The target was a thermostable hemolysin from an unclassified Rhizobium, possibly a single domain of that protein. Its site comprised helical residues (Ser79 to Phe81, Thr129, Ala132, Arg133, Ala136), strand residues (Val143 to Leu145, Phe170, Phe172, Arg173) and loop residues (Gly82, Leu83, Asp141, Leu142).

Target sequence: MFGTSILTRQDERRPSAEALITDMFKMRYSAQVSVFPETLIATFNDDKQAICAAGLRFSRDGFFSEQYLNDPIELVLSSAFGLQVKRDELLEVTSLASRDVRQTIKFVRAIISYGQRSGYGWAFFTLTTRVARMLAPLGIDLVPLARAEPHRVARSADWGSYYSCAPYVFAFRNPAHSAISFPSKESIHALPL

The starting design, a 63-residue helical minibinder, served as the first incumbent, the design against which edits were compared.

Starting sequence: MVRRRLRRLRRRIRSPRHRRQFDYEVRRFERARRSGSRRSYSILERLYAFAWRAILAEEDRRR

All structures and binding effects here were computed, and only experiment could confirm them.

The first step, R5N/R39K/L44I, changed one residue in the binder's first helix and two in its third. The starting design could not be placed reliably on the target, so none had known contacts. Adding these edits was predicted to weaken binding. The variant also lacked a dependable pose, and no single edit could be blamed.

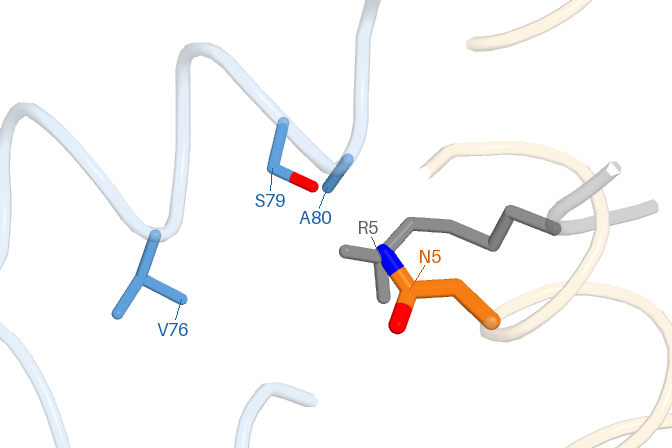
R5N near target Val76, Ser79 and Ala80, with the old side chain gray, the new one orange and target residues blue. Throughout, dashed lines are the polar contacts of just the one model drawn; a bond that most other predictions lack is treated as absent in the text.

D60E lengthened an acid of unknown contacts near the end of the third helix. With this variant, the binder was expected to bind about as before. Glu60 formed a salt bridge with target Arg133, but the starting design remained the incumbent.

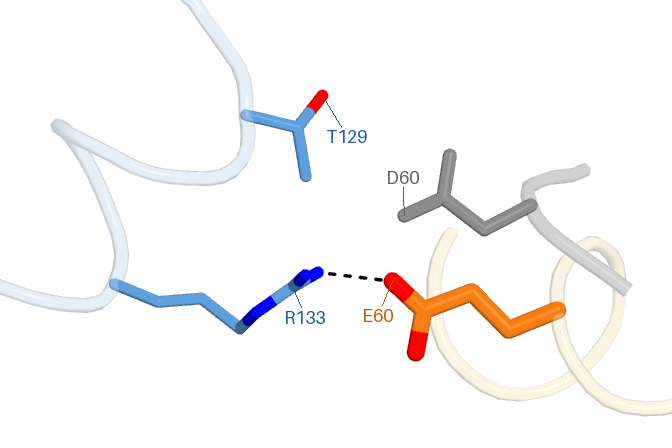
D60E with target Thr129 and Arg133, the old binder laid onto the new pose.

R20Y/R39N/E45D replaced arginines in the second and third helices and shortened an acid in the third, all without assignable partners. Predicted binding after these edits was weaker. No reliable pose emerged to explain why.

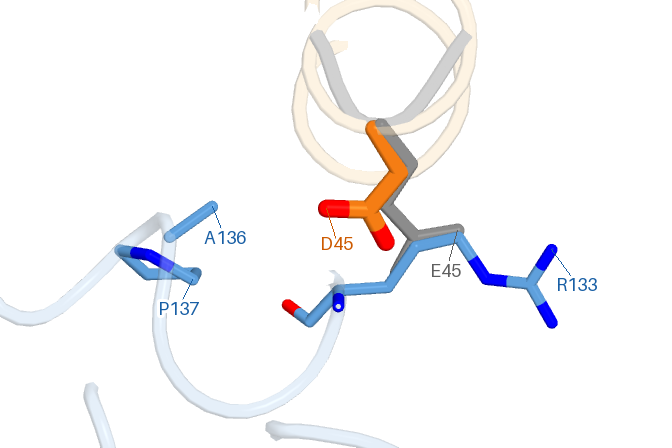
E45D with target Arg133, Ala136 and Pro137, the old binder laid onto the new pose.

W52E exchanged a large aromatic residue of the third helix, its contacts unknown, for an acid. Recognition of the target was predicted to deteriorate. The placement stayed uncertain, though the loss of nonpolar surface may have mattered.

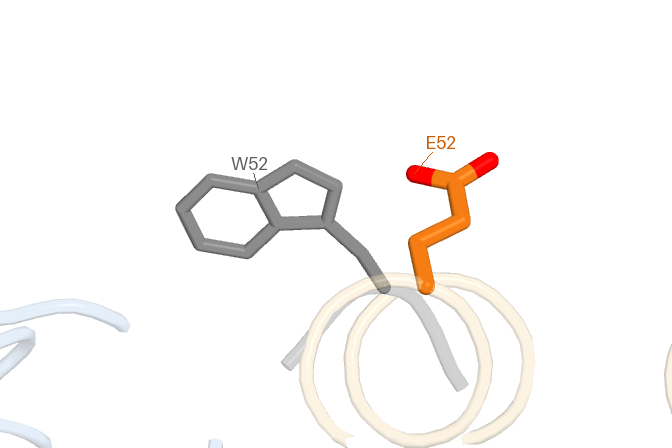
W52E, the old binder laid onto the new pose, with no target residue close enough to draw.

R31N removed a positive charge from the second helix, where Arg31 had no established partner. Given this edit, the model expected essentially unaltered binding. Asn31 made no lasting contact with the target, and the edit was set aside.

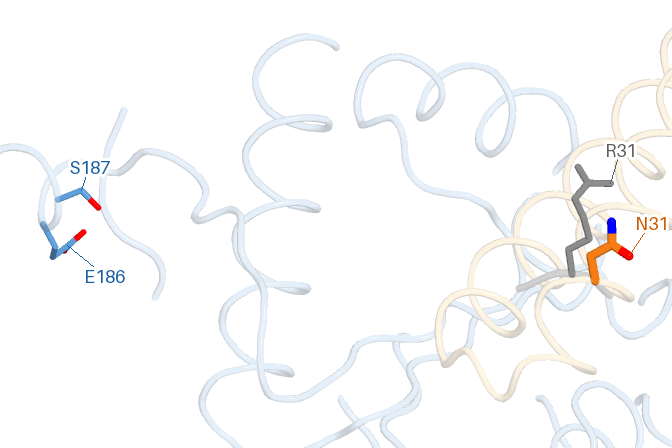
R31N with target Glu186 and Ser187.

W52I put a smaller, branched hydrophobic residue in place of the still unplaced Trp52. Following this edit, the modelled complex showed impaired binding. Again no pose could be trusted, but hydrophobicity alone seemed insufficient to replace the tryptophan.

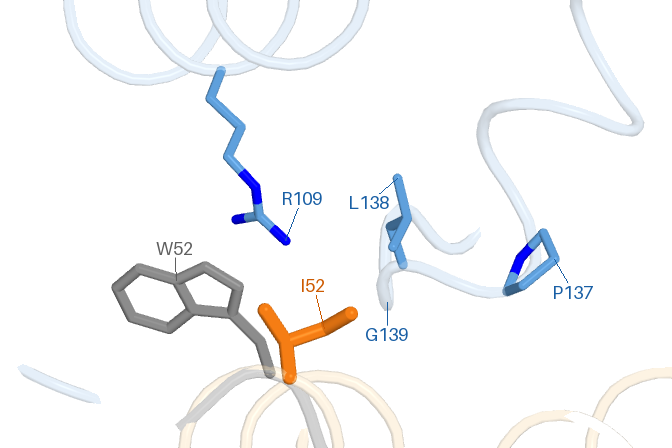
W52I with target Arg109, Pro137, Leu138 and Gly139, the old binder laid onto the new pose.

E45Q turned Glu45, in the third helix and without defined contacts, into its neutral amide. Adding it was predicted to make binding much tighter, and the variant became the incumbent. The binder now had a clear pose, with Gln45 packed against target Phe81, Asp141, Val143 and Arg173 and hydrogen-bonded to the backbone of Arg173. Glutamate had probably been disfavored beside Asp141 and the nonpolar residues. Glutamine offered the same reach without the charge, and its amide could donate a hydrogen bond.

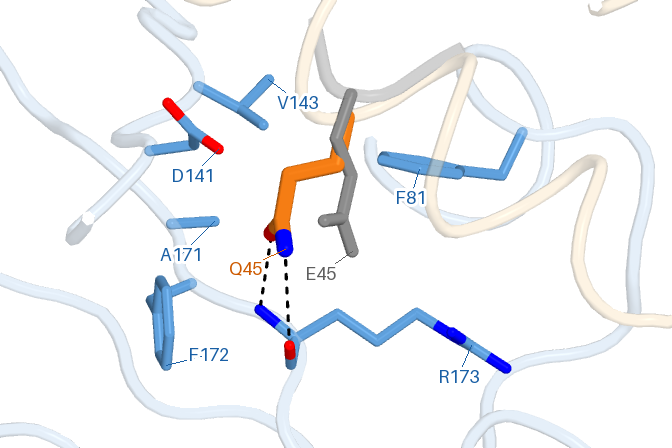
E45Q with target Phe81, Asp141, Val143, Ala171, Phe172 and Arg173.

W52M altered a tryptophan that, in the new incumbent, rested against target Thr129, Ala132, Arg133, Pro144 and Phe170. With this variant, the binder was expected to hold the target far more loosely. Met52 touched only Pro144 and Tyr168, and binder Arg5 lost its hydrogen bond to target Ser79. The broad indole ring apparently spanned helix and strand as a slender chain could not, consistent with the earlier losses with glutamate and isoleucine.

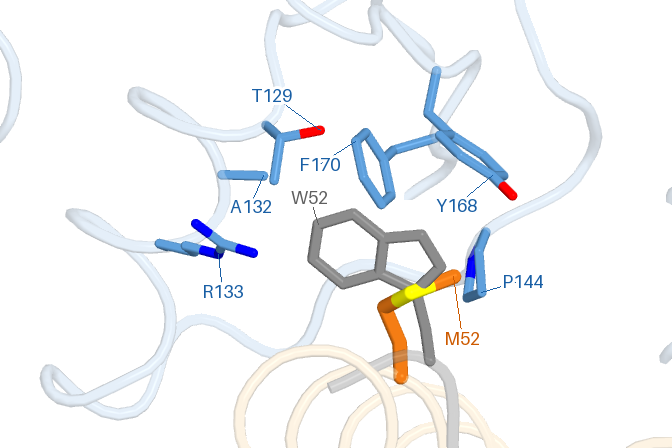
W52M with target Thr129, Ala132, Arg133, Pro144, Tyr168 and Phe170.

M1S/L9E/Y41P changed the amino-terminal Met1 and the first helix's Leu9, neither in steady contact, together with Tyr41, which lay against target Leu83 and Arg173. Predicted binding after these edits was stronger, and all three joined E45Q in the incumbent. Ser1 made a backbone hydrogen bond to target Ser79, Glu9 stayed clear of the target, and Pro41 kept the tyrosine's partners. Binder Arg5 left Ser79 and Ala80 to hydrogen-bond with the backbone of target Pro144. Proline often suits the first turn of a helix, and the new hydrogen bonds may have helped, but the credit could not be divided.

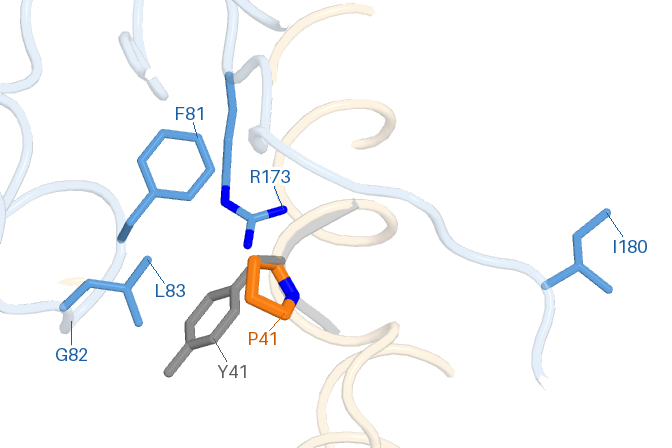
Y41P with target Phe81, Gly82, Leu83, Arg173 and Ile180.

Q45V substituted a short nonpolar residue for the glutamine that contacted target Phe81, Asp141, Val143 and the Arg173 backbone. Recognition was predicted to worsen, so Gln45 stayed. Val45 still packed against Phe81, Val143 and Arg173, but the hydrogen bond was gone, and neither it nor binder Arg46 touched Asp141. Packing evidently supplied only part of glutamine's benefit, with its reach and polar tip probably supplying the rest.

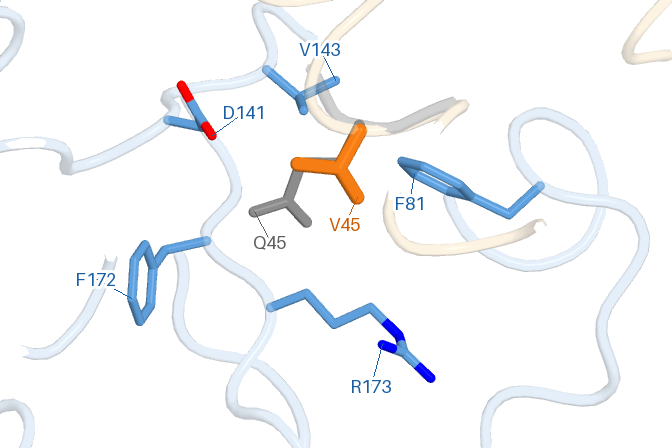
Q45V with target Phe81, Asp141, Val143, Phe172 and Arg173.

V2E/L44F/Y48M changed three binder residues that leaned on target Phe81. Tyr48 also packed against Ala80 and Val143 and hydrogen-bonded to the Ala80 backbone. Given these edits, the model expected greatly diminished binding. The variant had no dependable pose. A charge beside the aromatic ring, extra bulk at position 44 or the missing tyrosine could each have contributed.

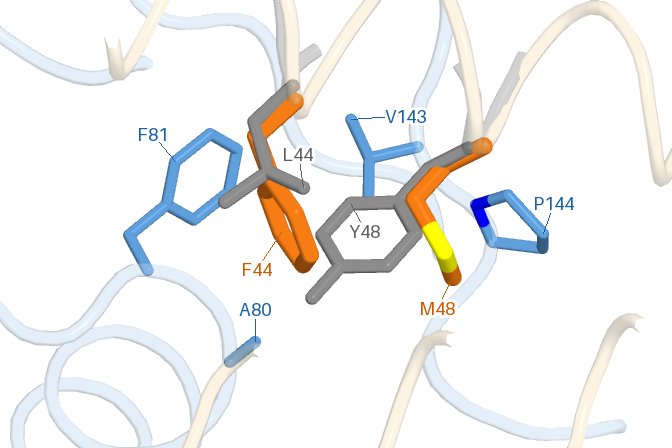
Y48M and L44F with target Ala80, Phe81, Val143 and Pro144, the variant laid onto the earlier design's pose.

A49M enlarged a third-helix alanine that sat against target Asp141. Following this edit, the modelled complex showed severely impaired binding. Met49 reached target Leu142 and Phe170, and the binder shifted. Its Phe50 gained contact with Leu191 and its Trp52 with Thr129 and Tyr168, but Gln45 lost both its packing and its hydrogen bond with Arg173. The longer side chain probably pushed the helix out of position, at a cost the new contacts could not repay.

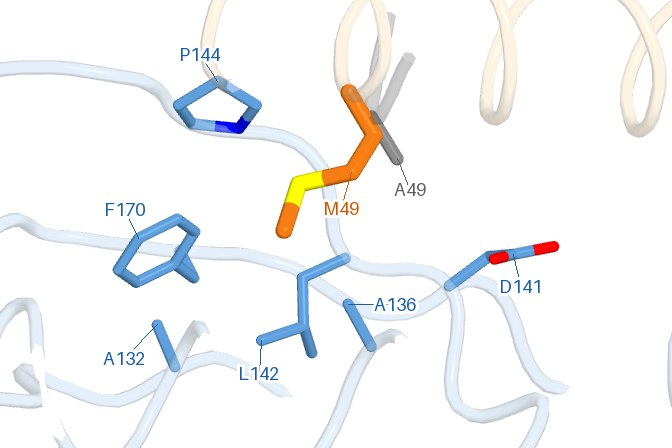
A49M with target Ala132, Ala136, Asp141, Leu142, Pro144 and Phe170.

A49S gave the same alanine, beside target Asp141, a hydroxyl group. Adding it was predicted to make little difference to binding, and Ala49 was retained. Ser49 packed against Asp141 as alanine had. Taken with the methionine result, this suggested that small size mattered more here than polarity.

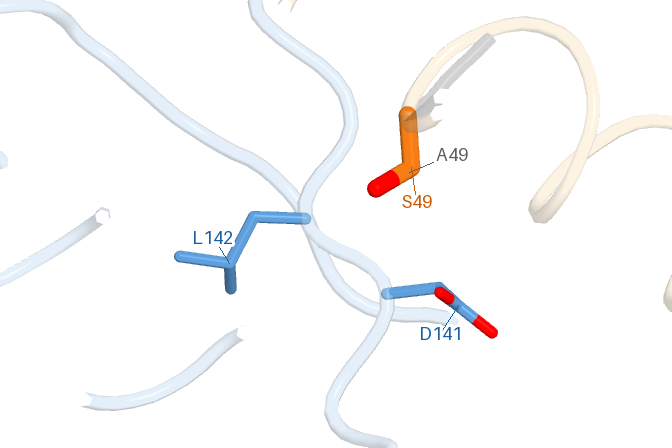
A49S with target Asp141 and Leu142.

R7E reversed the charge of a first-helix residue that had no steady contact with the target. With this variant, the binder was expected to bind much as before, and the incumbent stood. Glu7 also stayed out of the interface, which probably explained the tolerance.

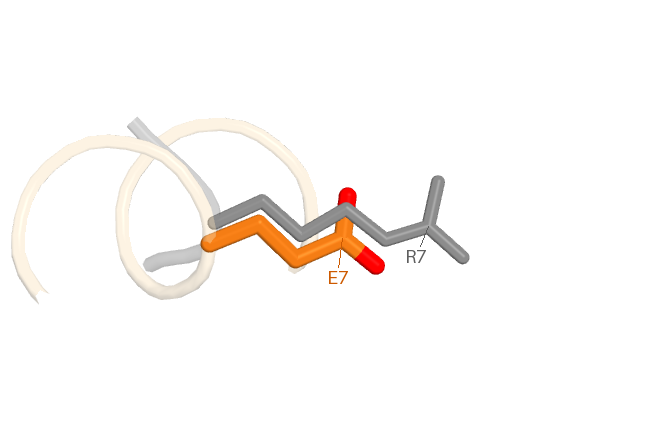
R7E, with no target residue close enough to draw.

L44D placed an acid where Leu44 packed against target Phe81. Predicted binding after this edit was far weaker, and the binder could no longer be placed reliably. A short carboxylate is costly to strip of water and was probably a poor cover for the aromatic ring. Unlike the earlier combined edits, this one singled out position 44 as important.

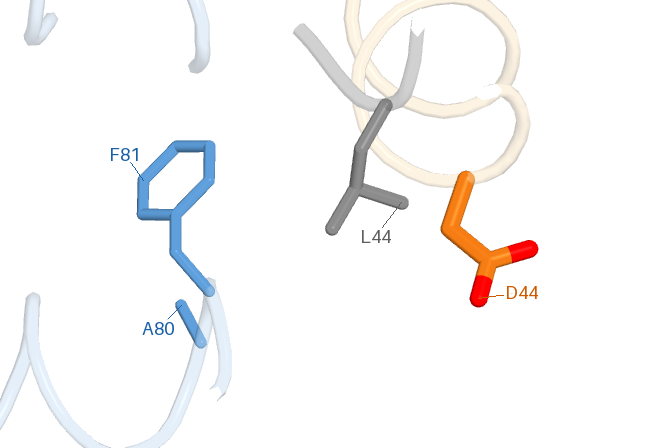
L44D with target Ala80 and Phe81.

D60E was then tried on the current incumbent, whose Asp60 formed a salt bridge with target Arg133. Recognition was predicted to continue nearly unaltered, so Asp60 remained. Glu60 kept the bridge, presumably because the flexible arginine could meet an acid of either length.

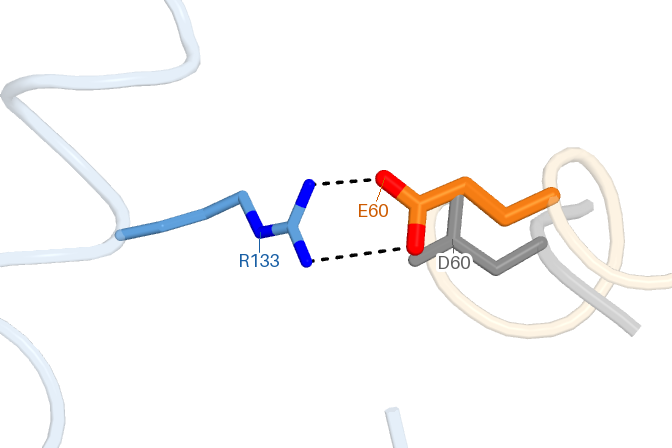
D60E with target Arg133.

Q45D put a shorter, charged residue in place of the glutamine that lay among target Phe81, Asp141 and Val143 and bonded to the Arg173 backbone. Given this edit, the model expected sharply diminished binding. No reliable pose remained, as with the original glutamate. Both acids probably suffered from lying near Asp141 and from lacking a side-chain hydrogen-bond donor.

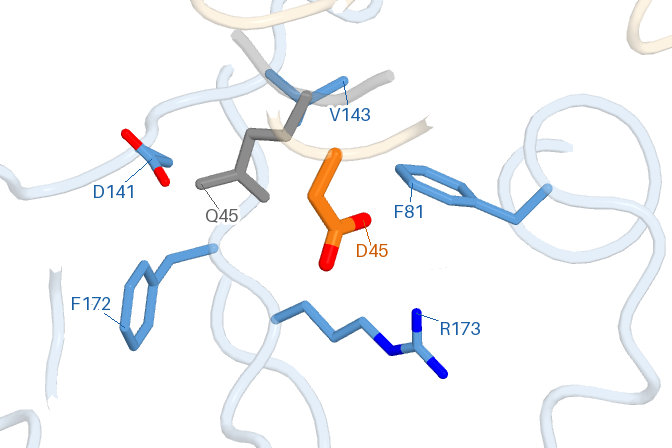
Q45D with target Phe81, Asp141, Val143, Phe172 and Arg173.

The best design overall carried M1S/L9E/Y41P/E45Q. It had a confidently modelled interface and was predicted to bind far better than the starting design.

Final sequence: SVRRRLRRERRRIRSPRHRRQFDYEVRRFERARRSGSRRSPSILQRLYAFAWRAILAEEDRRR

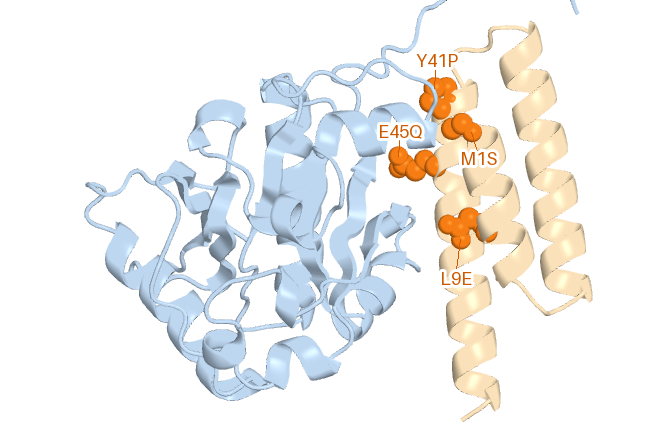
The final complex, with the target pale blue, the binder pale orange and the side chains that differ from the start as orange spheres.

For this target, the predictions favored an interface carried mainly by the binder's third helix. Position 45 did best with glutamine, long and neutral, bonding to the backbone of target Arg173. Position 52 favored the broad ring of tryptophan over target Ala132, Pro144 and Phe170. Position 44 favored nonpolar leucine against target Phe81, which binder Val2 and Tyr48 also covered, although these two were never tested singly. Position 49 called for a small residue, alanine or serine, and position 60 accepted either acid opposite target Arg133.

Other modelled contacts had less direct support. Binder Arg46 and Arg53 met target Asp141, the latter through a salt bridge, while Leu56 lay against Thr129 and Arg133, and Pro41 against Leu83 and Arg173. Binder Ser1 and Arg5 added hydrogen bonds to target Ser79 and Pro144.

The predictions argued against an acid at binder position 44 or 45, a short nonpolar residue at 45, a bulky one at 49 and smaller replacements for Trp52. Changing the charge at positions 7 and 31, which made no steady contact, had little predicted effect.